The target was a glycoside hydrolase family 20 zincin-like fold domain-containing protein from Streptomyces.

Target sequence: MPAPTDWTPGPGHYRHTRATRLVADGPEERRVAGTLADDLRAAGHGTVPAVRGGARTGDIVIDVRPDRASLNTEGYELRSGARLSVTAATDTGTFCGTRTVLQLLGRP

Starting nanobody, numbered sequentially along its chain: QVQLVESGGGVVQPGRSLRLSCAASGSVSSIGNMGWYRQAPGKQRELVASIIITIGLTNYADSVKGRFTISRDNSKNTMYLQMNSLKPEDTAVYYCYANDYNIIRVGGPPDDAYWGQGTQVTVSS

Folding the sequences together gives this model.
Amino acid sequence: MPAPTDWTPGPGHYRHTRATRLVADGPEERRVAGTLADDLRAAGHGTVPAVRGGARTGDIVIDVRPDRASLNTEGYELRSGARLSVTAATDTGTFCGTRTVLQLLGRP
Amino acid sequence: QVQLVESGGGVVQPGRSLRLSCAASGSVSSIGNMGWYRQAPGKQRELVASIIITIGLTNYADSVKGRFTISRDNSKNTMYLQMNSLKPEDTAVYYCYANDYNIIRVGGPPDDAYWGQGTQVTVSS
């Protein structure tokens, strides 16, 4: 049977659409966003532009927060709702989070 | 709204095994990931293992890789930690935790988690 169309993490209905963007402000976040954009294209999700600035409903936000002392070097937090945020203390952590995002989204 | 109850702790000799259980009750359909933290006397709490419920993705601390295995019984709302080849440095209070499904947190103490009361594991001669 076909898989359900809702591949978002948790019961928060984050929906990946053709309008989805990757929001990444700093150089570390932008490197991670570039890799994620390539992986999303390879997984069949089309071109997902990386942008700077304020996030909108539907965006994936990549955010390196060095002051998140409660996360280790590879640790991350995904929050789903109007948008999907990937937050970590390091760029390595946000990269690890994007690997989980790819698994949660799967293929279209 | 979610209660977590740990069991299975105890005193064992080095090299032996224990299996911890964490039974969840209450609004259990809201749980998105679960895991185990431990705290030894005088040390900070550290992540031991976690599992993302929907995809079964596991994560382990380097200090326990190859020795500990996290698993879940899908029908029982119970998570397990199989601890093999126990060492004295594994001595700690072990806490299970769970997060709501809109939050997945790996590699750090959960901020918005439900916590159990803890179960003591002591590894000594």
């Amino acid at each position: 049977m076909p898989a359900p169309t809702d591949w978002t993490p948790g019961p928060g209905h984050y929906r990946h659409t053709r309008a989805t963007r990757l929001v990444a402000d700093g150089p570390e976040e932008r490197r991670v966003a570039g890799t994620l954009a390539d992986d999303l294209r390879a997984a069949g999700h089309g071109t997902v532009p990386a942008v700077r600035g304020g996030a909108r409903t539907g965006d994936i936000v990549i955010d390196v927060r060095p002051d998140r002392a409660s996360l280790n070097t590879e640790g991350y937090e995904l929050r789903s709702g109007a948008r999907l945020s990937v937050t970590a203390a390091t760029d390595t952590g946000t990269f690890c989070g994007t690997r989980t995002v790819l698994q949660l989204l799967g293929r279209p | 709204q979610v209660q977590l109850v740990e069991s299975g702790g105890g005193v064992v000799q080095p090299g032996r095994s224990l299996r911890l259980s964490c039974a969840a009750s209450g609004s259990v359909s809201s749980i998105g990931n679960m895991g185990w933290y431990r705290q030894a006397p005088g040390k900070q709490r550290e992540l031991v293992a976690s599992i993302i419920i929907t995809i079964g993705l596991t994560n382990y601390a380097d200090s326990v890789k190859g020795r500990f295995t996290i698993s879940r019984d899908n029908s029982k709302n119970t998570m397990y930690l199989q601890m093999n080849s126990l060492k004295p440095e594994d001595t700690a209070v072990y806490y299970c935790y769970a997060n709501d499904y809109n939050i997945i947190r790996v590699g750090g103490p959960p901020d918005d988690a439900y916590w159990g009361q803890g179960t003591q594991v002591t590894v000594s001669s």

All structures and binding effects here were predicted by computation, and none was tested in an experiment.

## Mutant 1: methionine in CDR3

The edit p.Ile104Met replaced a CDR3 isoleucine that lay against target Leu78 and shared a backbone hydrogen bond with it. By the model, this mutant was less likely to bind, so the starting design remained the incumbent. Methionine kept both interactions and also reached target Trp7 and Leu104. The added contacts did not explain the loss, though a β-branched isoleucine may better support pairing with a target strand.

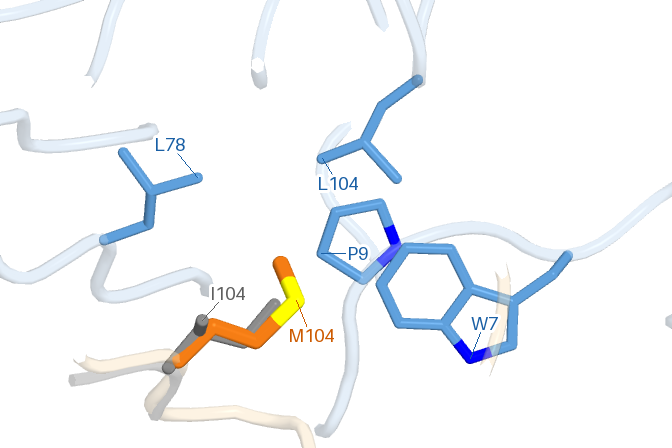
The p.Ile104Met edit, with the old side chain in gray, the new one in orange, and target Trp7, Pro9, Leu78 and Leu104 in blue. Here and below, any dashes link polar atoms that lie close in one sampled model; a bond that most other predictions lack is treated as absent in the text.

## Mutant 2: four edits across two loops

This mutant carried p.Leu57Ile/p.Tyr101Trp/p.Asn102Gly/p.Asp112Leu. In CDR2, Leu57 had only grazed the target. In CDR3, Tyr101 touched target Gly10, Asn102 paired backbones with target Ser80, and Asp112 formed a salt bridge with target Arg79.

The combination was expected to hurt and was dropped. The binder shifted, bringing its Ile57 against target Trp7 and Leu104. Gly102 kept the backbone bond, but Trp101 made little contact and the salt bridge vanished, either of which could have contributed.

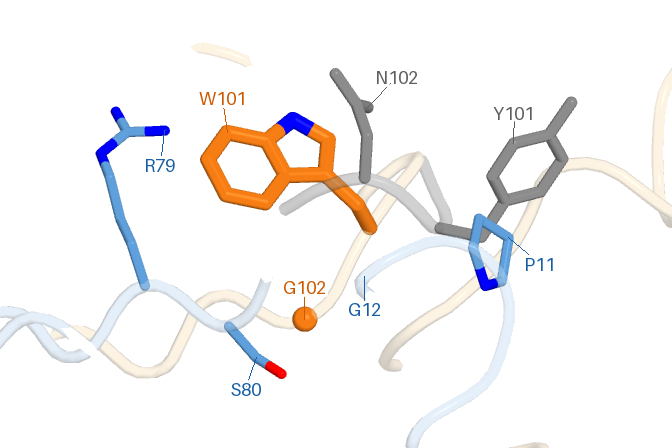
The p.Tyr101Trp/p.Asn102Gly edits near target Pro11, Gly12, Arg79 and Ser80, with the old binder overlaid on the new pose.

## Mutant 3: two amides

In p.Asn33Gln/p.Gly107Asn, the CDR1 asparagine had no lasting target contact, while the CDR3 glycine bonded to target Asn72 through its backbone. The model judged the mutant more likely to bind, and it became the incumbent. Asn107 hydrogen-bonded to target Asn72 and rested against it and Gly75. Binder Gln33 stayed off the interface, so a closer fit at 107 was the likelier cause, although neither edit was tested alone.

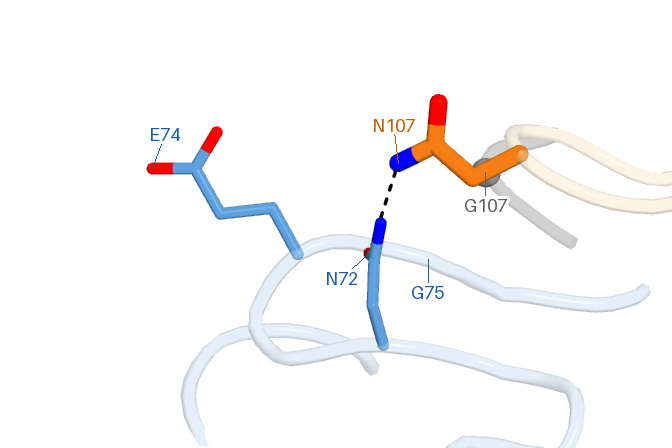
The p.Gly107Asn edit beside target Asn72, Glu74 and Gly75.

## Mutant 4: three rings and a threonine

Next came p.Ile53Tyr/p.Asn102Thr/p.Arg105His/p.Asn107Tyr. CDR2's Ile53 had touched target Trp7, and the two asparagines held target Ser80 and Asn72. Binder Arg105 formed a salt bridge with target Glu77 and a hydrogen bond with Ser70.

These edits made binding less likely in the model and were not kept. In a shifted pose, Tyr53 lost contact, Thr102 kept its backbone bond, and Tyr107 moved to target Glu74. His105 still hydrogen-bonded to target Glu77, but histidine is mostly neutral, and losing that charge pair may have mattered.

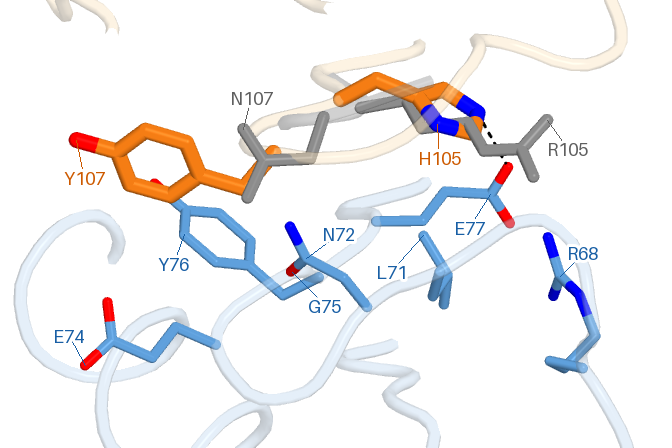
The p.Arg105His/p.Asn107Tyr edits among target residues including Asn72, Glu74 and Glu77.

## Mutant 5: tryptophan at 108

The single edit p.Gly108Trp changed a CDR3 glycine with no stable partner on the target. It was expected to help greatly, and the mutant took over as incumbent. The pose adjusted as the indole ring settled against target Arg68, Ser70, Gly75, Tyr76, Glu77, Thr87 and Ala88. Binder Asn107 also gained backbone hydrogen bonds to target Ser70 and Leu71. The broad ring probably filled unused space between the target's loop and strands.

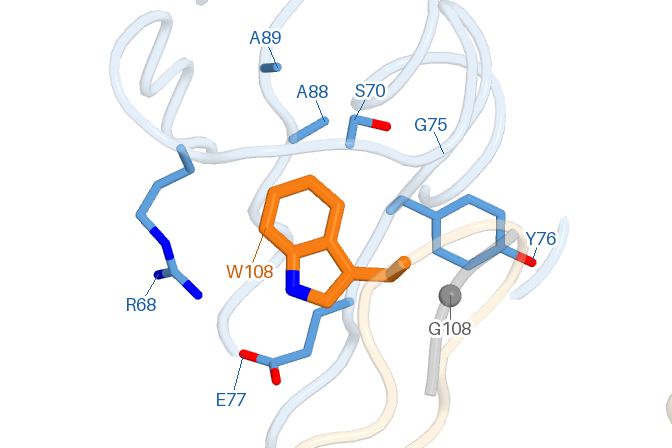
The p.Gly108Trp edit with target Arg68, Ser70, Gly75, Tyr76, Glu77, Ala88 and Ala89.

## Mutant 6: changes of size

The edits were p.Ile52Phe/p.Tyr101Asn/p.Ile104Ala/p.Trp108Tyr. CDR2's Ile52 had brushed target Thr100, Tyr101 lay on target Gly10 and Pro11, Ile104 met target Leu78 and Leu104, and Trp108 occupied its new patch.

By the model, binding became far less likely, and the incumbent stayed. Phe52 pressed against target Thr100, but the other three side chains shrank and lost contacts, with Ala104 retaining only its backbone bond. Reduced packing along CDR3 was a plausible cause, though no one edit could be blamed.

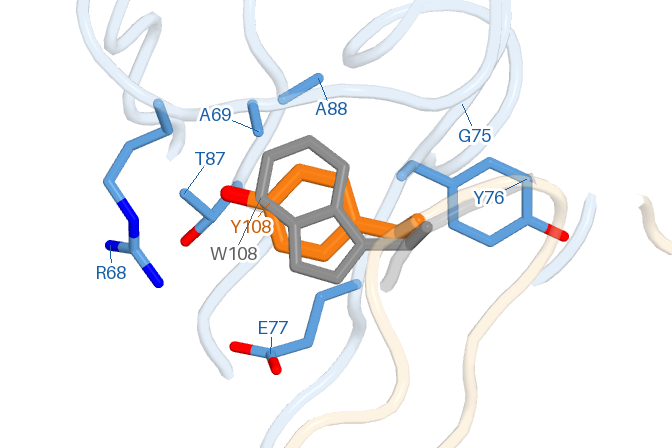
The p.Trp108Tyr edit near target residues including Tyr76, Glu77 and Ala88.

## Mutant 7: a charge in CDR1

With p.Ser29Asp, an acid replaced a CDR1 serine that made no sustained target contact. Predicted binding was essentially unchanged, and the edit was not adopted. The aspartate also stayed clear of the target, presumably leaving its charge little to act on.

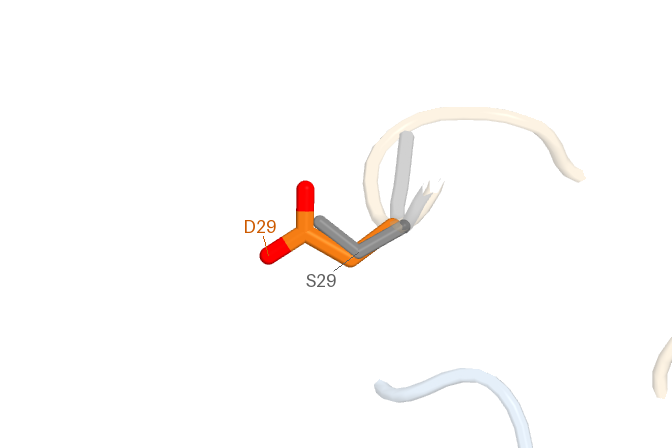
The p.Ser29Asp edit, with no target residue near enough to draw.

## Mutant 8: edits in CDR1 and CDR3

The set p.Val28Ile/p.Asn102Ser/p.Asn107Gly/p.Trp108Gly altered a noncontacting CDR1 valine, the backbone partner of target Ser80, and the pair covering target Ser70 to Asn72 and the Tyr76 patch. It was expected to hurt and was set aside. Ile28 remained out of contact and Ser102 kept the backbone bond. Gly107 paired with target Asn72, but Gly108 only skimmed the surface, making the missing ring the main suspect.

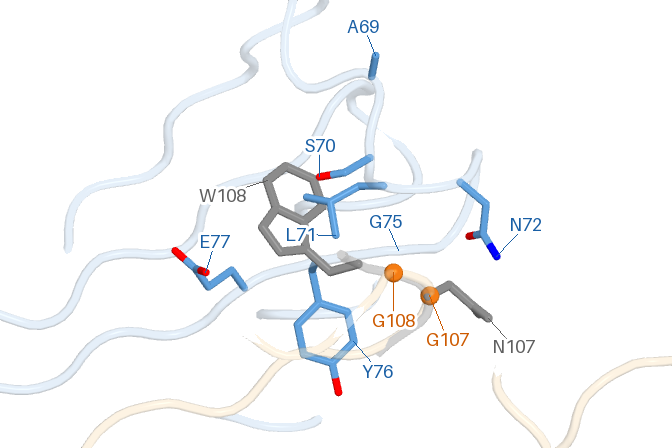
The p.Asn107Gly/p.Trp108Gly edits near target Ser70, Leu71, Asn72 and Tyr76.

## Mutant 9: polar residues in all three loops

In p.Gly32Ser/p.Thr54Gln/p.Ile103Thr/p.Asp111Glu, CDR2's Thr54 had touched target Trp7, and CDR3's Ile103 leaned on target Arg79. Binder Gly32 and Asp111 had no regular partners.

The mutant was more likely to bind, by the model, and all four edits entered the incumbent. Gln54 lay against target Leu104 and hydrogen-bonded to its backbone, while Thr103 hydrogen-bonded to target Arg79. The longer Glu111 reached target Arg68 for a salt bridge, though it also approached the like-charged Glu77. Binder Ser32 stayed unengaged. The new polar contacts probably helped, but their contributions could not be separated.

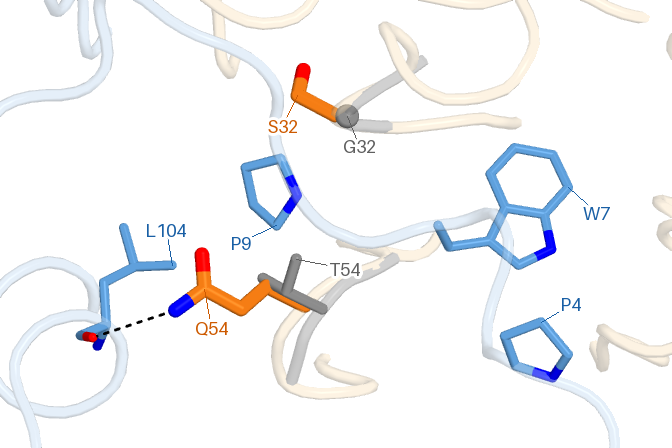
The p.Gly32Ser/p.Thr54Gln edits with target Pro4, Trp7, Pro9 and Leu104.

## Mutant 10: edits in CDR2 and CDR3

This mutant combined p.Gln54Val/p.Asn102Ser/p.Asn107Arg/p.Trp108Gly. On the target, the old residues had engaged Leu104, Ser80, Ser70 to Asn72, and the Tyr76 patch, respectively. The model rated it far less likely to bind, so it was discarded. Arg107 gained a salt bridge with target Glu74 and Val54 touched target Pro9. These apparently could not offset losing both the ring's packing and the glutamine's hydrogen bond.

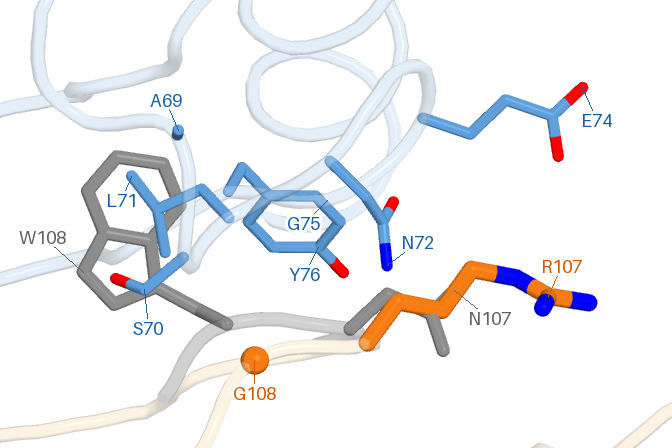
The p.Asn107Arg/p.Trp108Gly edits near target Ser70, Leu71, Asn72 and Glu74.

## Mutant 11: proline and aliphatic swaps

Before p.Val28Leu/p.Leu57Ile/p.Asn102Pro/p.Val106Leu, binder Val28 made no contact and Leu57 very little. Binder Asn102 and Val106 paired backbones with target Ser80 and Tyr76, the valine also resting against that tyrosine.

The edits were expected to hurt badly, and none was retained. Both backbone bonds survived, and Ile57 sat more firmly on target Gln103, so the contacts offered no clear explanation. Proline's restricted backbone or leucine's different shape may have strained the paired stretch.

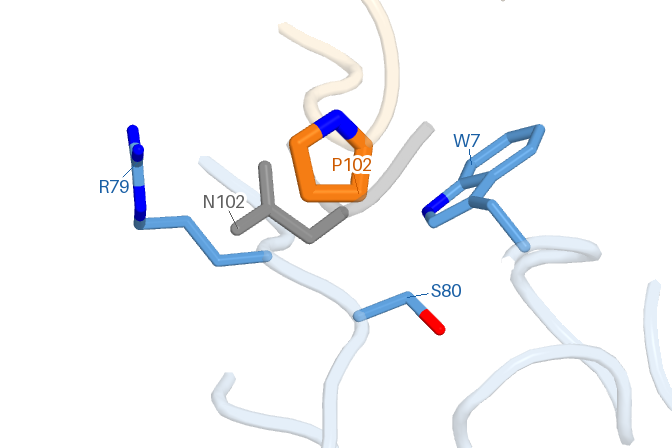
The p.Asn102Pro edit with target Trp7, Arg79 and Ser80.

## Mutant 12: asparagine at 52

The edit p.Ile52Asn replaced a CDR2 isoleucine in only light contact with target Thr100 and Leu104. Binding became much less likely in the model, and the incumbent held. Asn52 made no lasting contact, while nearby Gln54 left target Leu104 to hydrogen-bond with target Trp7. The isoleucine may therefore have supported the loop's shape in a way a polar residue could not.

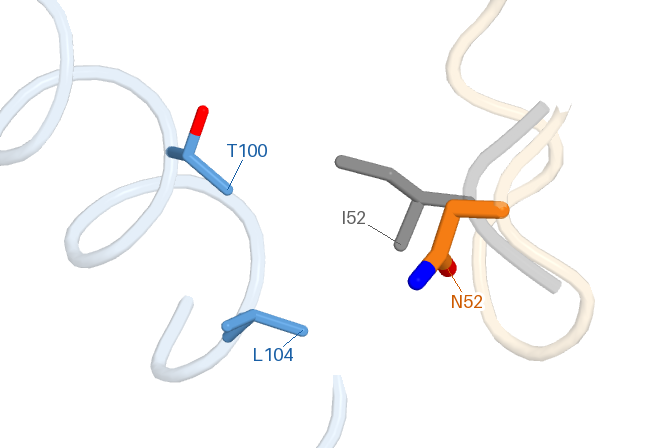
The p.Ile52Asn edit beside target Thr100 and Leu104.

## Mutant 13: a glycine pair

Here p.Asn107Gly/p.Trp108Gly reverted just the two residues covering target Ser70 to Asn72 and the Tyr76 patch. The reversal was expected to hurt and was not carried forward. Gly108 made only glancing contact, and binder Glu111 lost its salt bridge with target Arg68. As in mutant 8, the loss of ring packing seemed the likeliest reason, perhaps compounded by a floppier loop.

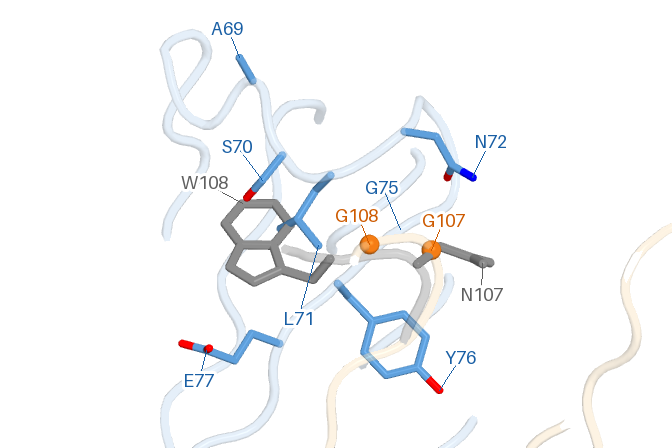
The p.Asn107Gly/p.Trp108Gly edits with target Ala69 to Asn72 and Gly75 to Glu77.

## Mutant 14: positions 107 and 112

The pair p.Asn107Gly/p.Asp112Asn changed the asparagine lying along target Ser70 to Asn72 and an aspartate that no longer had a steady partner. This mutant was less likely to bind, by the model, leaving the incumbent in place. Gly107 kept the backbone bond with target Leu71 but lost Ser70 and Asn72, and the salt bridge to target Arg68 disappeared. With Asn112 also out of contact, this suggested that binder Asn107 mattered even when Trp108 was present.

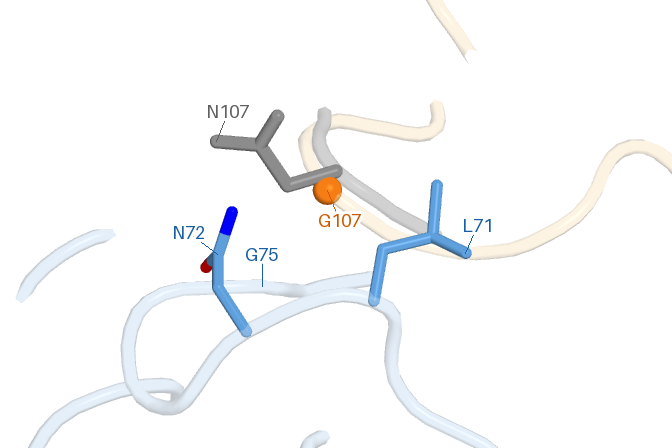
The p.Asn107Gly edit beside target Leu71, Asn72 and Gly75.

## Mutant 15: tyrosine at 108

On its own, p.Trp108Tyr exchanged the indole on the target's Tyr76 patch for a smaller ring. The model found binding about as likely as before, and tryptophan stayed. Tyrosine still covered target Ser70, Gly75, Tyr76 and Glu77, although other contacts and binder Glu111's salt bridge were lost. An aromatic ring over this core seemed sufficient, which pointed to the other edits as the source of mutant 6's large drop.

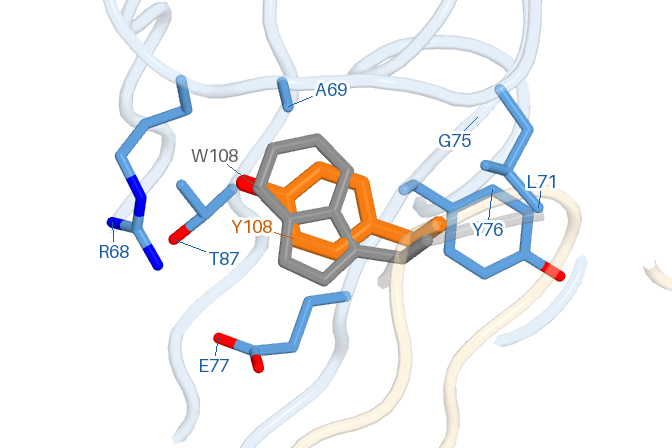
The p.Trp108Tyr edit near target Arg68, Gly75, Tyr76, Glu77 and Thr87.

## Mutant 16: valine and three reversions

The set p.Gln54Val/p.Thr103Ile/p.Asn107Gly/p.Trp108Gly replaced hydrogen-bond partners of target Leu104, Arg79 and Ser70, along with the ring on target Tyr76. It was expected to hurt severely and was rejected. The pose shifted, Val54 and Gly108 hardly reached the target, and Ile103 touched target Arg79 without a hydrogen bond. The drop exceeded that of the glycine pair alone, suggesting a role for binder Gln54, Thr103 or both.

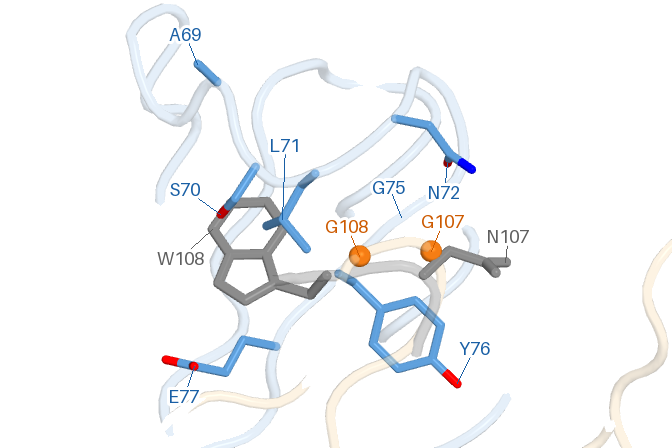
The p.Asn107Gly/p.Trp108Gly edits among target residues including Ser70, Leu71, Asn72 and Glu77.

## Mutant 17: tyrosine and aspartate

In p.Ser29Tyr/p.Asn107Asp, the CDR1 serine had been off the interface, while the asparagine lay along target Ser70 to Asn72. The model made this mutant less likely to bind, and it was not kept. Tyr29 only brushed target Trp7 and Thr8. Asp107 bonded to target Leu71 and Asn72 but no longer to Ser70. A negative charge near target Glu74 and Glu77 may have been unfavorable, though the contacts did not establish that.

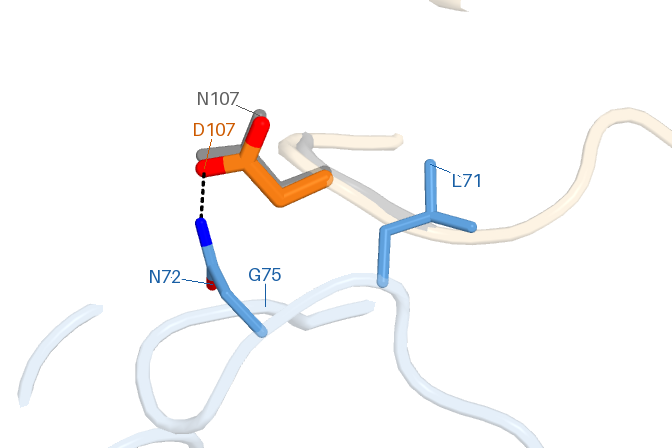
The p.Asn107Asp edit with target Leu71, Asn72 and Gly75.

## What the predictions favored

Mutant 9 was the best design overall and, by the model, far more likely to bind than the start. It had a confidently predicted interface and carried p.Gly32Ser/p.Asn33Gln/p.Thr54Gln/p.Ile103Thr/p.Gly107Asn/p.Gly108Trp/p.Asp111Glu.

Final sequence: QVQLVESGGGVVQPGRSLRLSCAASGSVSSISQMGWYRQAPGKQRELVASIIIQIGLTNYADSVKGRFTISRDNSKNTMYLQMNSLKPEDTAVYYCYANDYNTIRVNWPPEDAYWGQGTQVTVSS

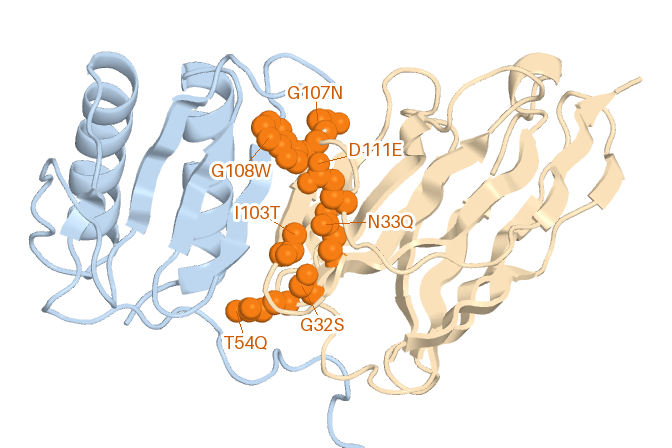
The final complex, with the target in pale blue, the binder in pale orange, and side chains that differ from the start as orange spheres.

The predictions favored a CDR3 that paired with the target's strand, using the backbones of binder residues 102, 104 and 106 to meet target Ser80, Leu78 and Tyr76. The clearest gain came from a large aromatic at binder position 108, where tryptophan and tyrosine fared about equally. Single edits also supported isoleucine at binder positions 52 and 104.

Evidence for the polar positions came from combined edits and was less certain. It favored Asn107 against the target's Ser70 to Asn72 loop, Gln54 and Thr103 as hydrogen-bond partners for target Leu104 and Arg79, and Arg105 and Glu111 opposite target Glu77 and Arg68.

In the binder, the predictions argued against glycine at 108, asparagine at 52 and methionine at 104, despite that methionine's extra contacts. More tentatively, they discouraged replacing Asn107, putting valine at 54, or introducing proline into the paired stretch of CDR3.